Our target is a bacterial carboxymuconolactone decarboxylase-like domain-containing protein: MQPGAPAGDTPPPQPPWLSVIEHRDPQFADSYLAMRERILKDGAIPAKYKLLIGMVTDAIAAHPDGVRTLADNARAAGATEPEVTEAVEVGYLYGGTAALVMGANAFGG

We start from this antibody Fv, its heavy (HC) and light (LC) chains each numbered sequentially: VH: QVQLKESGPGLVAPSQSLSITCTVSGFSLKYFLVNWVRQPPGKGLEWLGMINAVGSTNYNSALKSRLSISKDNSKSQVFLKMNSLHTDDTARYYCAREQQNALKYWGQGTTLTVSS VL: DIQMTQSPASLSASVGETVTITCRASGNLYRGLAWYQQKQGKSPQLLVYYASNLADGVPSRFSGSGSGTQYSLKINSLQPEDFGSYYCQHAADPVRTFGGGTKLEIK

Structure prediction before any mutation:
Amino acid sequence: MQPGAPAGDTPPPQPPWLSVIEHRDPQFADSYLAMRERILKDGAIPAKYKLLIGMVTDAIAAHPDGVRTLADNARAAGATEPEVTEAVEVGYLYGGTAALVMGANAFGG
Amino acid sequence: QVQLKESGPGLVAPSQSLSITCTVSGFSLKYFLVNWVRQPPGKGLEWLGMINAVGSTNYNSALKSRLSISKDNSKSQVFLKMNSLHTDDTARYYCAREQQNALKYWGQGTTLTVSS
Amino acid sequence: DIQMTQSPASLSASVGETVTITCRASGNLYRGLAWYQQKQGKSPQLLVYYASNLADGVPSRFSGSGSGTQYSLKINSLQPEDFGSYYCQHAADPVRTFGGGTKLEIK
Repeated sequence: MQPGAPAGDTPPPQPPWLSVIEHRDPQFADSYLAMRERILKDGAIPAKYKLLIGMVTDAIAAHPDGVRTLADNARAAGATEPEVTEAVEVGYLYGGTAALVMGANAFGG
Repeated sequence: QVQLKESGPGLVAPSQSLSITCTVSGFSLKYFLVNWVRQPPGKGLEWLGMINAVGSTNYNSALKSRLSISKDNSKSQVFLKMNSLHTDDTARYYCAREQQNALKYWGQGTTLTVSS
Repeated sequence: DIQMTQSPASLSASVGETVTITCRASGNLYRGLAWYQQKQGKSPQLLVYYASNLADGVPSRFSGSGSGTQYSLKINSLQPEDFGSYYCQHAADPVRTFGGGTKLEIK
């Protein structure tokens, strides 16, 4: 175990619900993953901002695990702390205090 | 277990080019951002650049014209290239994996000496 | 680019003392600041992320604080193993910057 490492060292490559679906219908799961990659890759909107749009959507929909995961994916795609912070604030403007509470899941370990 | 290991030429003459490889294990480069950092002897840490999960790069503004970072996800390798070396480029070169915008895992580093 | 000013550059202290190291940034970091420890001859190790969150396995005598442009690392009750160098780094801009470092020497 390395000293100084944050928790959550090895995030799963996909969410647990997708693994359940994949077991039952792997062809459907493959199609979903291909579409997800097509939508989320760099394009007219850089990937990091698409992932922050997803994070805000999950904050408004009250999905706290999605908020944390998508914020971390956005960071891995190059999002800075000011960018994550402003996205959470946009979620507050349109989703109210409930979305702000969910958005706090973007921070911390 | 997350690991990163740098390998490079050790000794290079001035004006030549550097190529260092960071080989990673325990994680996929598709999901994590990797940084390059160097440390001249007796001095502090200097950030060189990074390559993010989708393959986009950012570089130290002072060194940008001489740096190139790339990766091969299937080989689990990240590459640092630096052109037009001079003796000031003598340093220990590290690769490090970022998580939550911090450098959570570091390689042991590899030393480059630039000397005639 | 955001510039980081870390102070002091060196510091001598006795075991059991409390020390504070500071970093000042040229712009708001939105608490996107990390602290690293580097012992002689070793790779750096993460101590603190998001300005105040301790990394796993870091003793509770370390604490980070700050917001905006000014941040601190505090080490309570110094131990012999705390000897080494300390660096801050921001994540508020795509071009990352380290502070100049602080060498902590145990008297």

Every structure and binding outcome here is a computed prediction, with nothing measured at the bench.

The first mutant, HC E98Q, is predicted to form a tighter complex than the starting design. In CDR-H3, the glutamate makes no lasting contact, while the glutamine hydrogen-bonds to the backbone of target R75, probably because an amide can donate a hydrogen bond and a carboxylate cannot. The binder shifts, giving up hydrogen bonds to target D9 and G108, but this becomes the current lead.

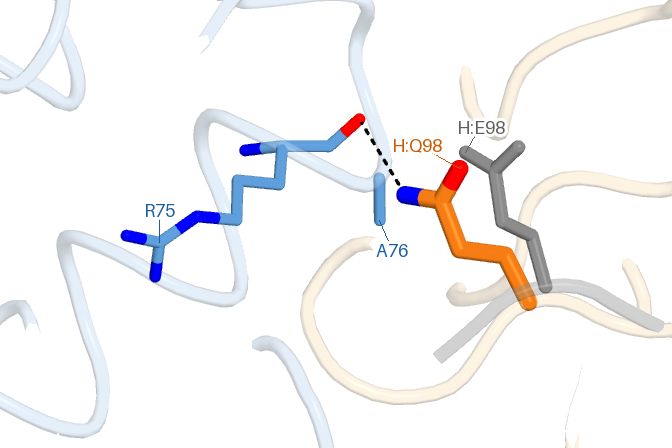
HC E98Q beside target R75 and A76, with the old side chain gray, the new one orange and target residues blue. These views use one predicted model apiece and draw its polar contacts as dashes; a bond that most other predictions lack is treated as absent in the text.

So here's the deal with HC N101R plus LC Y50K/D93H: predicted binding is far worse. In the lead, HC N101 hydrogen-bonds to target E81, LC Y50 does so to target R75, and LC D93 grazes target T80. The mutant cannot be placed reliably. New positive charges near target R75 may be responsible.

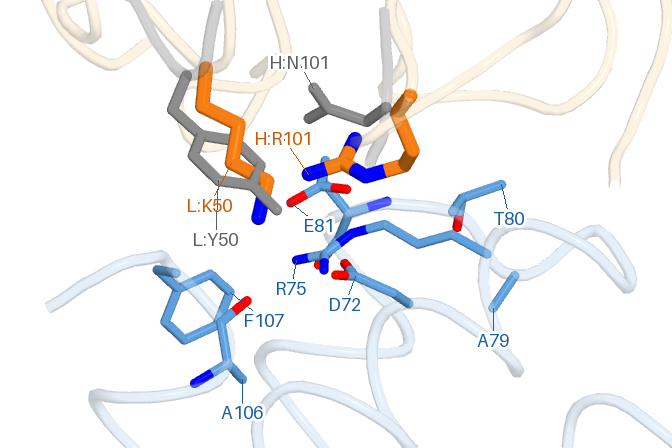
LC Y50K and HC N101R, laid onto the lead's pose, near target R75, E81 and F107.

For HC S56G, predicted affinity is about unchanged. This CDR-H2 serine only brushes target D42, and glycine loses that touch, so the hydroxyl seems dispensable. We keep the current lead.

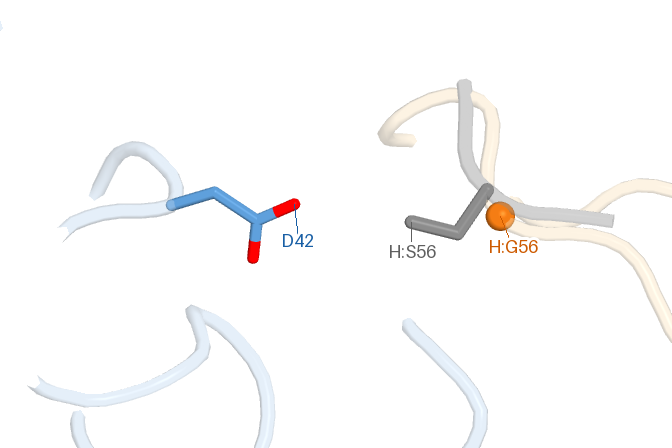
HC S56G beside target D42.

So, HC G26M/Q98D/N101E versus the current lead: the mutant is expected to bind far more weakly. HC G26 only skims target T10 and P11, but the other edits replace amides bonded to target R75 and E81 with acids. No dependable arrangement emerges, so repulsion from target E81 is only a plausible explanation.

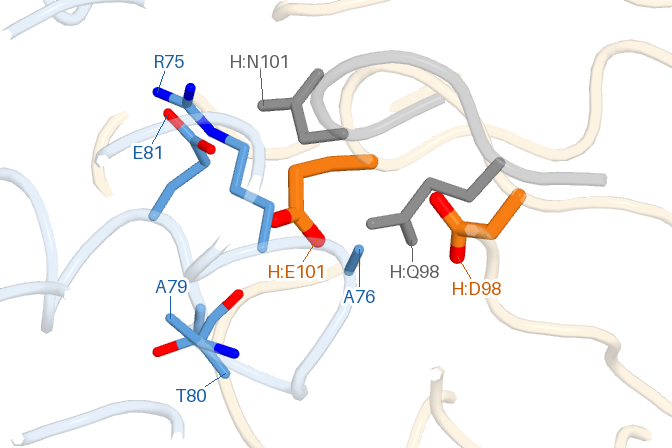
HC Q98D/N101E with target R75, A79 and E81.

Now the binder is altered by HC L33M/Y105N and LC A92H, and its modelled grip loosens greatly. The original residues rest against target A76, D9 and P82, respectively, with the tyrosine also making a hydrogen bond. Where their replacements sit is uncertain, and we cannot single out a culprit.

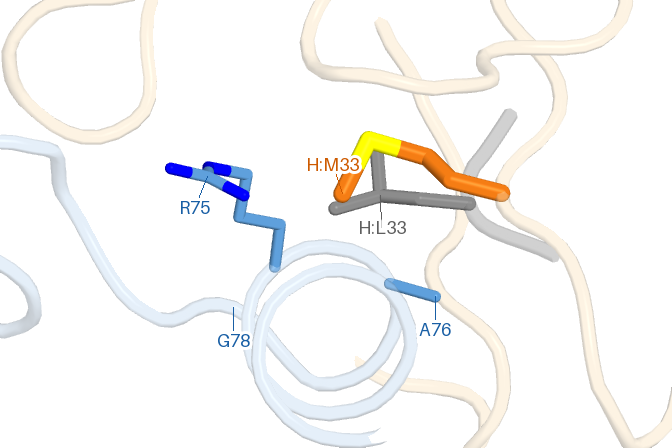
HC L33M near target R75, A76 and G78.

With HC L33Y, the predicted complex is far less tight than the lead's. The CDR-H1 leucine lies against target A76, while the tyrosine mutant finds no convincing fit. This edit stands alone, suggesting that the spot has too little room for an aromatic ring.

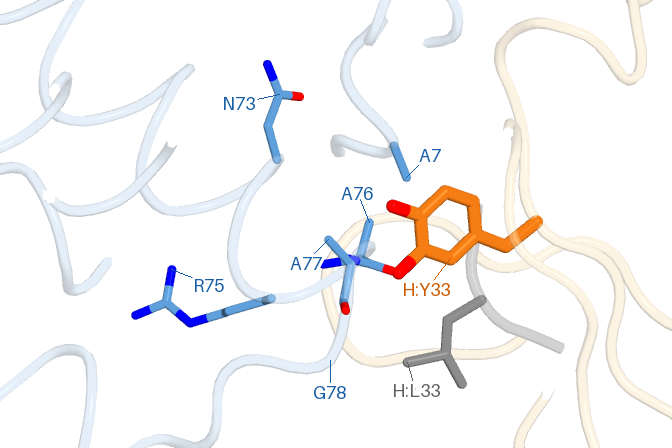
HC L33Y near target N73 and R75 through G78.

Here's the deal with LC G32P: it is predicted to bind far worse. The CDR-L1 glycine sits just within reach of target E81, and with proline the binding mode becomes unclear. So faint a contact hardly explains that, but proline may distort the loop or crowd its neighbours.

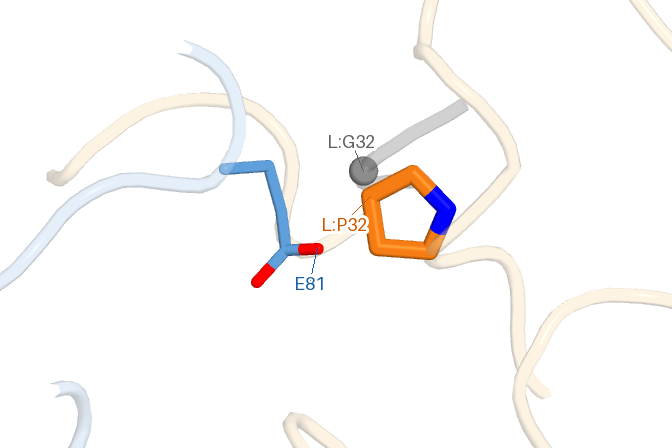
LC G32P beside target E81.

For HC Y31M with LC Y50P/N53Y, computed affinity is reduced. HC M31 trades the tyrosine's contact with target P12 for a light touch on target A76. LC P50 gives up target R75 and F107 for G108, and LC Y53 settles against target G108 and G109. The HC Q98 hydrogen bond also goes, as does the salt bridge from HC K30 to target E37. New hydrogen bonds elsewhere apparently do not compensate.

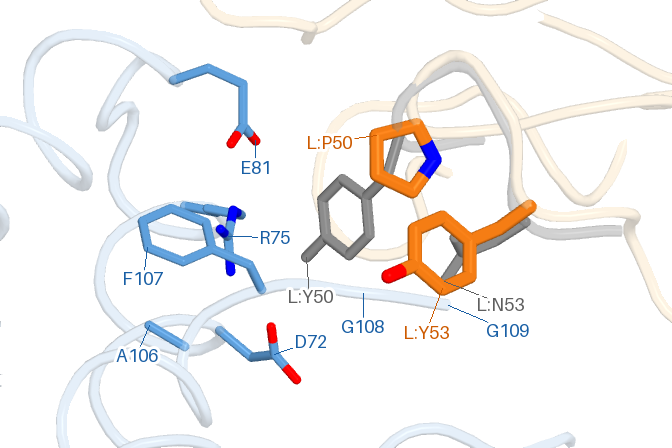
LC Y50P/N53Y with target R75 and F107 through G109.

So, HC Q100G plus LC A91G against the current lead: far weaker in prediction, with no trustworthy placement. In the lead, HC Q100 lightly touches target D72 and R75, and LC A91 shares a backbone hydrogen bond with target E81. Glycine could still make that bond, so extra flexibility in both CDR3 loops may be the trouble.

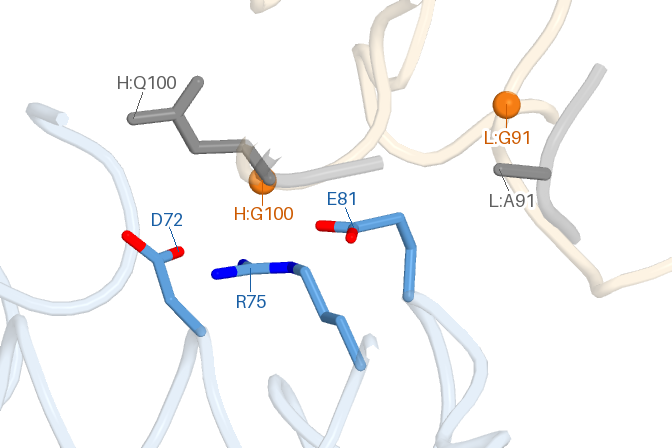
HC Q100G and LC A91G with target D72, R75 and E81.

Alter the binder by HC F32Y/Q98E, and its predicted grip loosens. Either ring at HC 32 only grazes target A76, while the restored glutamate loses the bond to the target R75 backbone. That echoes our first mutant and points toward HC 98, though the tyrosine may contribute.

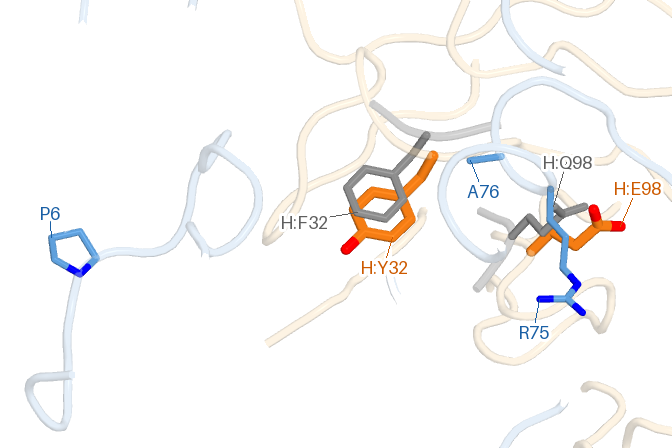
HC F32Y/Q98E near target P6, R75 and A76.

The complex with LC A91I is modelled as far less tight than the lead's. Isoleucine loses the backbone hydrogen bond to target E81 and scarcely reaches it. HC Q98 also loses its bond, and LC Y50 leaves target F107. A bulky, branched side chain probably pushes CDR-L3 out of position.

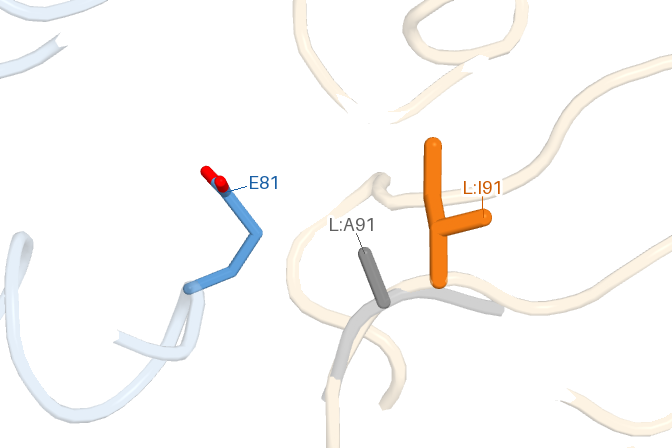
LC A91I beside target E81.

Here's the deal with HC V54F plus LC Y50M: it is predicted to bind better. In CDR-H2, valine reaches only target A47, whereas phenylalanine lies across target K41, A47, L51 and A77, a largely hydrophobic patch. LC M50 keeps only glancing contacts and loses the tyrosine's hydrogen bond to target R75. The phenylalanine looks the likelier source of the gain, but neither edit is tested alone. Both go into the current lead.

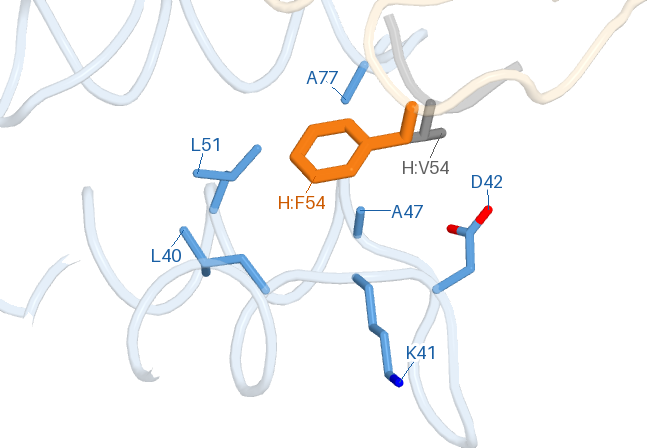
HC V54F among target K41, A47, L51 and A77.

For HC Q100K with LC M50F/A91S, predicted affinity is improved. Where glutamine made passing contacts, lysine forms a salt bridge with target D72, hydrogen-bonds to the target G108 backbone and rests on target G109. LC F50 puts a ring against target R75, E81 and F107, and LC S91 preserves the backbone bond to target E81. Charge pairing and fuller packing may both help, and all three edits carry forward.

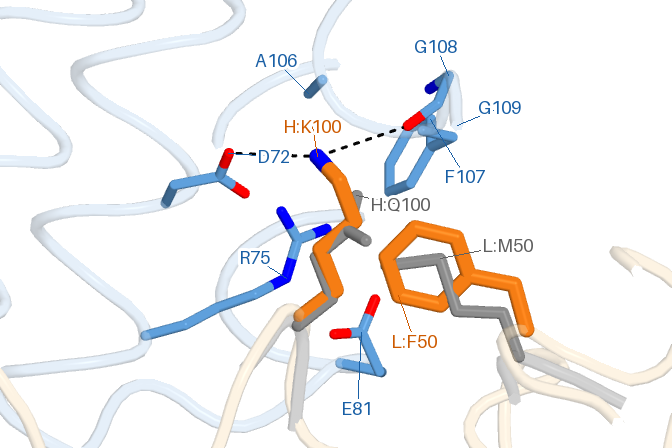
HC Q100K and LC M50F with target D72, R75, E81, F107 and G108.

So, HC N52Y/A53F versus this new lead: expected binding is far weaker. HC N52 and A53 nestle against target A77 and A76, respectively, hydrogen-bonding to their backbone. The mutant's position is unresolved, but large rings probably prevent so close an approach.

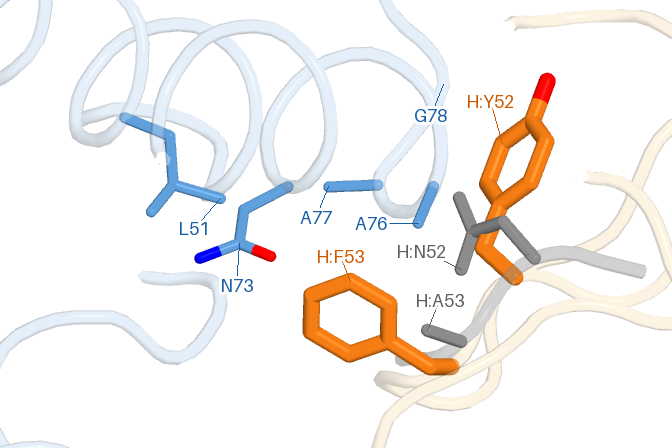
HC N52Y/A53F near target L51, A76 and A77.

The binder is altered by HC L33N/F54G and LC Y49E, and its computed grip slackens sharply. These edits remove the leucine on target A76, the ring on the hydrophobic patch and a framework tyrosine on target G109. No clear binding mode remains, plausibly because so much nonpolar surface goes at once.

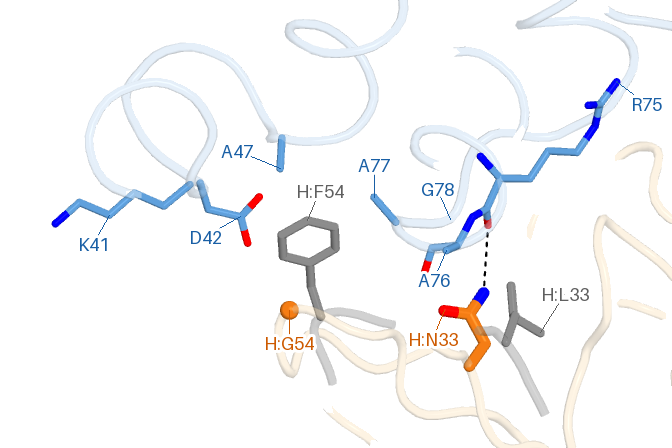
HC L33N/F54G with target K41, A47, A76 and A77.

The complex with HC N101P is predicted to be about as tight as the current lead's. Asparagine hydrogen-bonds to target E81 and the target A79 backbone. Proline loses those bonds but lies against target R75 and E81, so compact packing can apparently stand in for them. The lead keeps its asparagine.

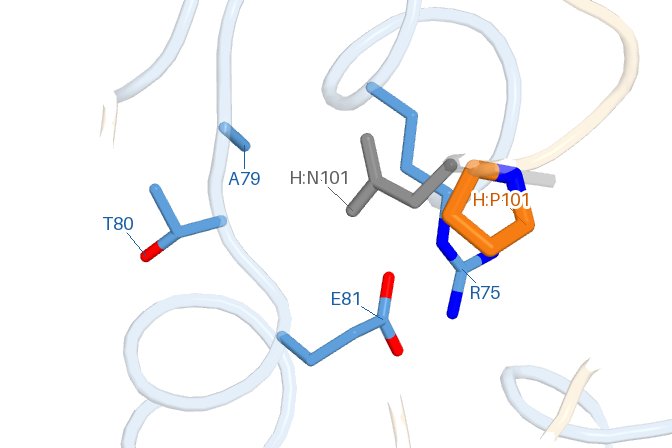
HC N101P beside target R75, A79 and E81.

The best design overall, predicted to bind far better than the start, carries HC V54F/E98Q/Q100K and LC Y50F/A91S: VH: QVQLKESGPGLVAPSQSLSITCTVSGFSLKYFLVNWVRQPPGKGLEWLGMINAFGSTNYNSALKSRLSISKDNSKSQVFLKMNSLHTDDTARYYCARQQKNALKYWGQGTTLTVSS VL: DIQMTQSPASLSASVGETVTITCRASGNLYRGLAWYQQKQGKSPQLLVYFASNLADGVPSRFSGSGSGTQYSLKINSLQPEDFGSYYCQHSADPVRTFGGGTKLEIK

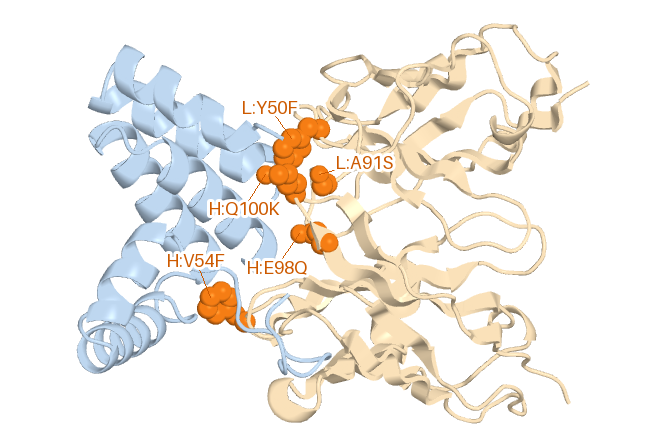
The whole final complex, target pale blue and binder pale orange, with side chains that differ from the start as orange spheres.

So what does this target want? The predictions favor a close fit along its backbone from R75 to E81: a neutral amide at HC 98, leucine at HC 33, asparagine and alanine at HC 52 and 53, alanine or serine at LC 91, and a compact, uncharged residue at HC 101. Around that core, on the evidence of combined edits, they favor an aromatic ring at HC 54 for the hydrophobic patch, lysine at HC 100 for target D72, and a ring at LC 50 against target R75 and F107.

They argue against an acid at HC 98, extra bulk at HC 33 or LC 91, and proline at LC 32. Less certainly, they also disfavor charge at HC 101, large rings at HC 52 and 53, and glycines at HC 100 and LC 91.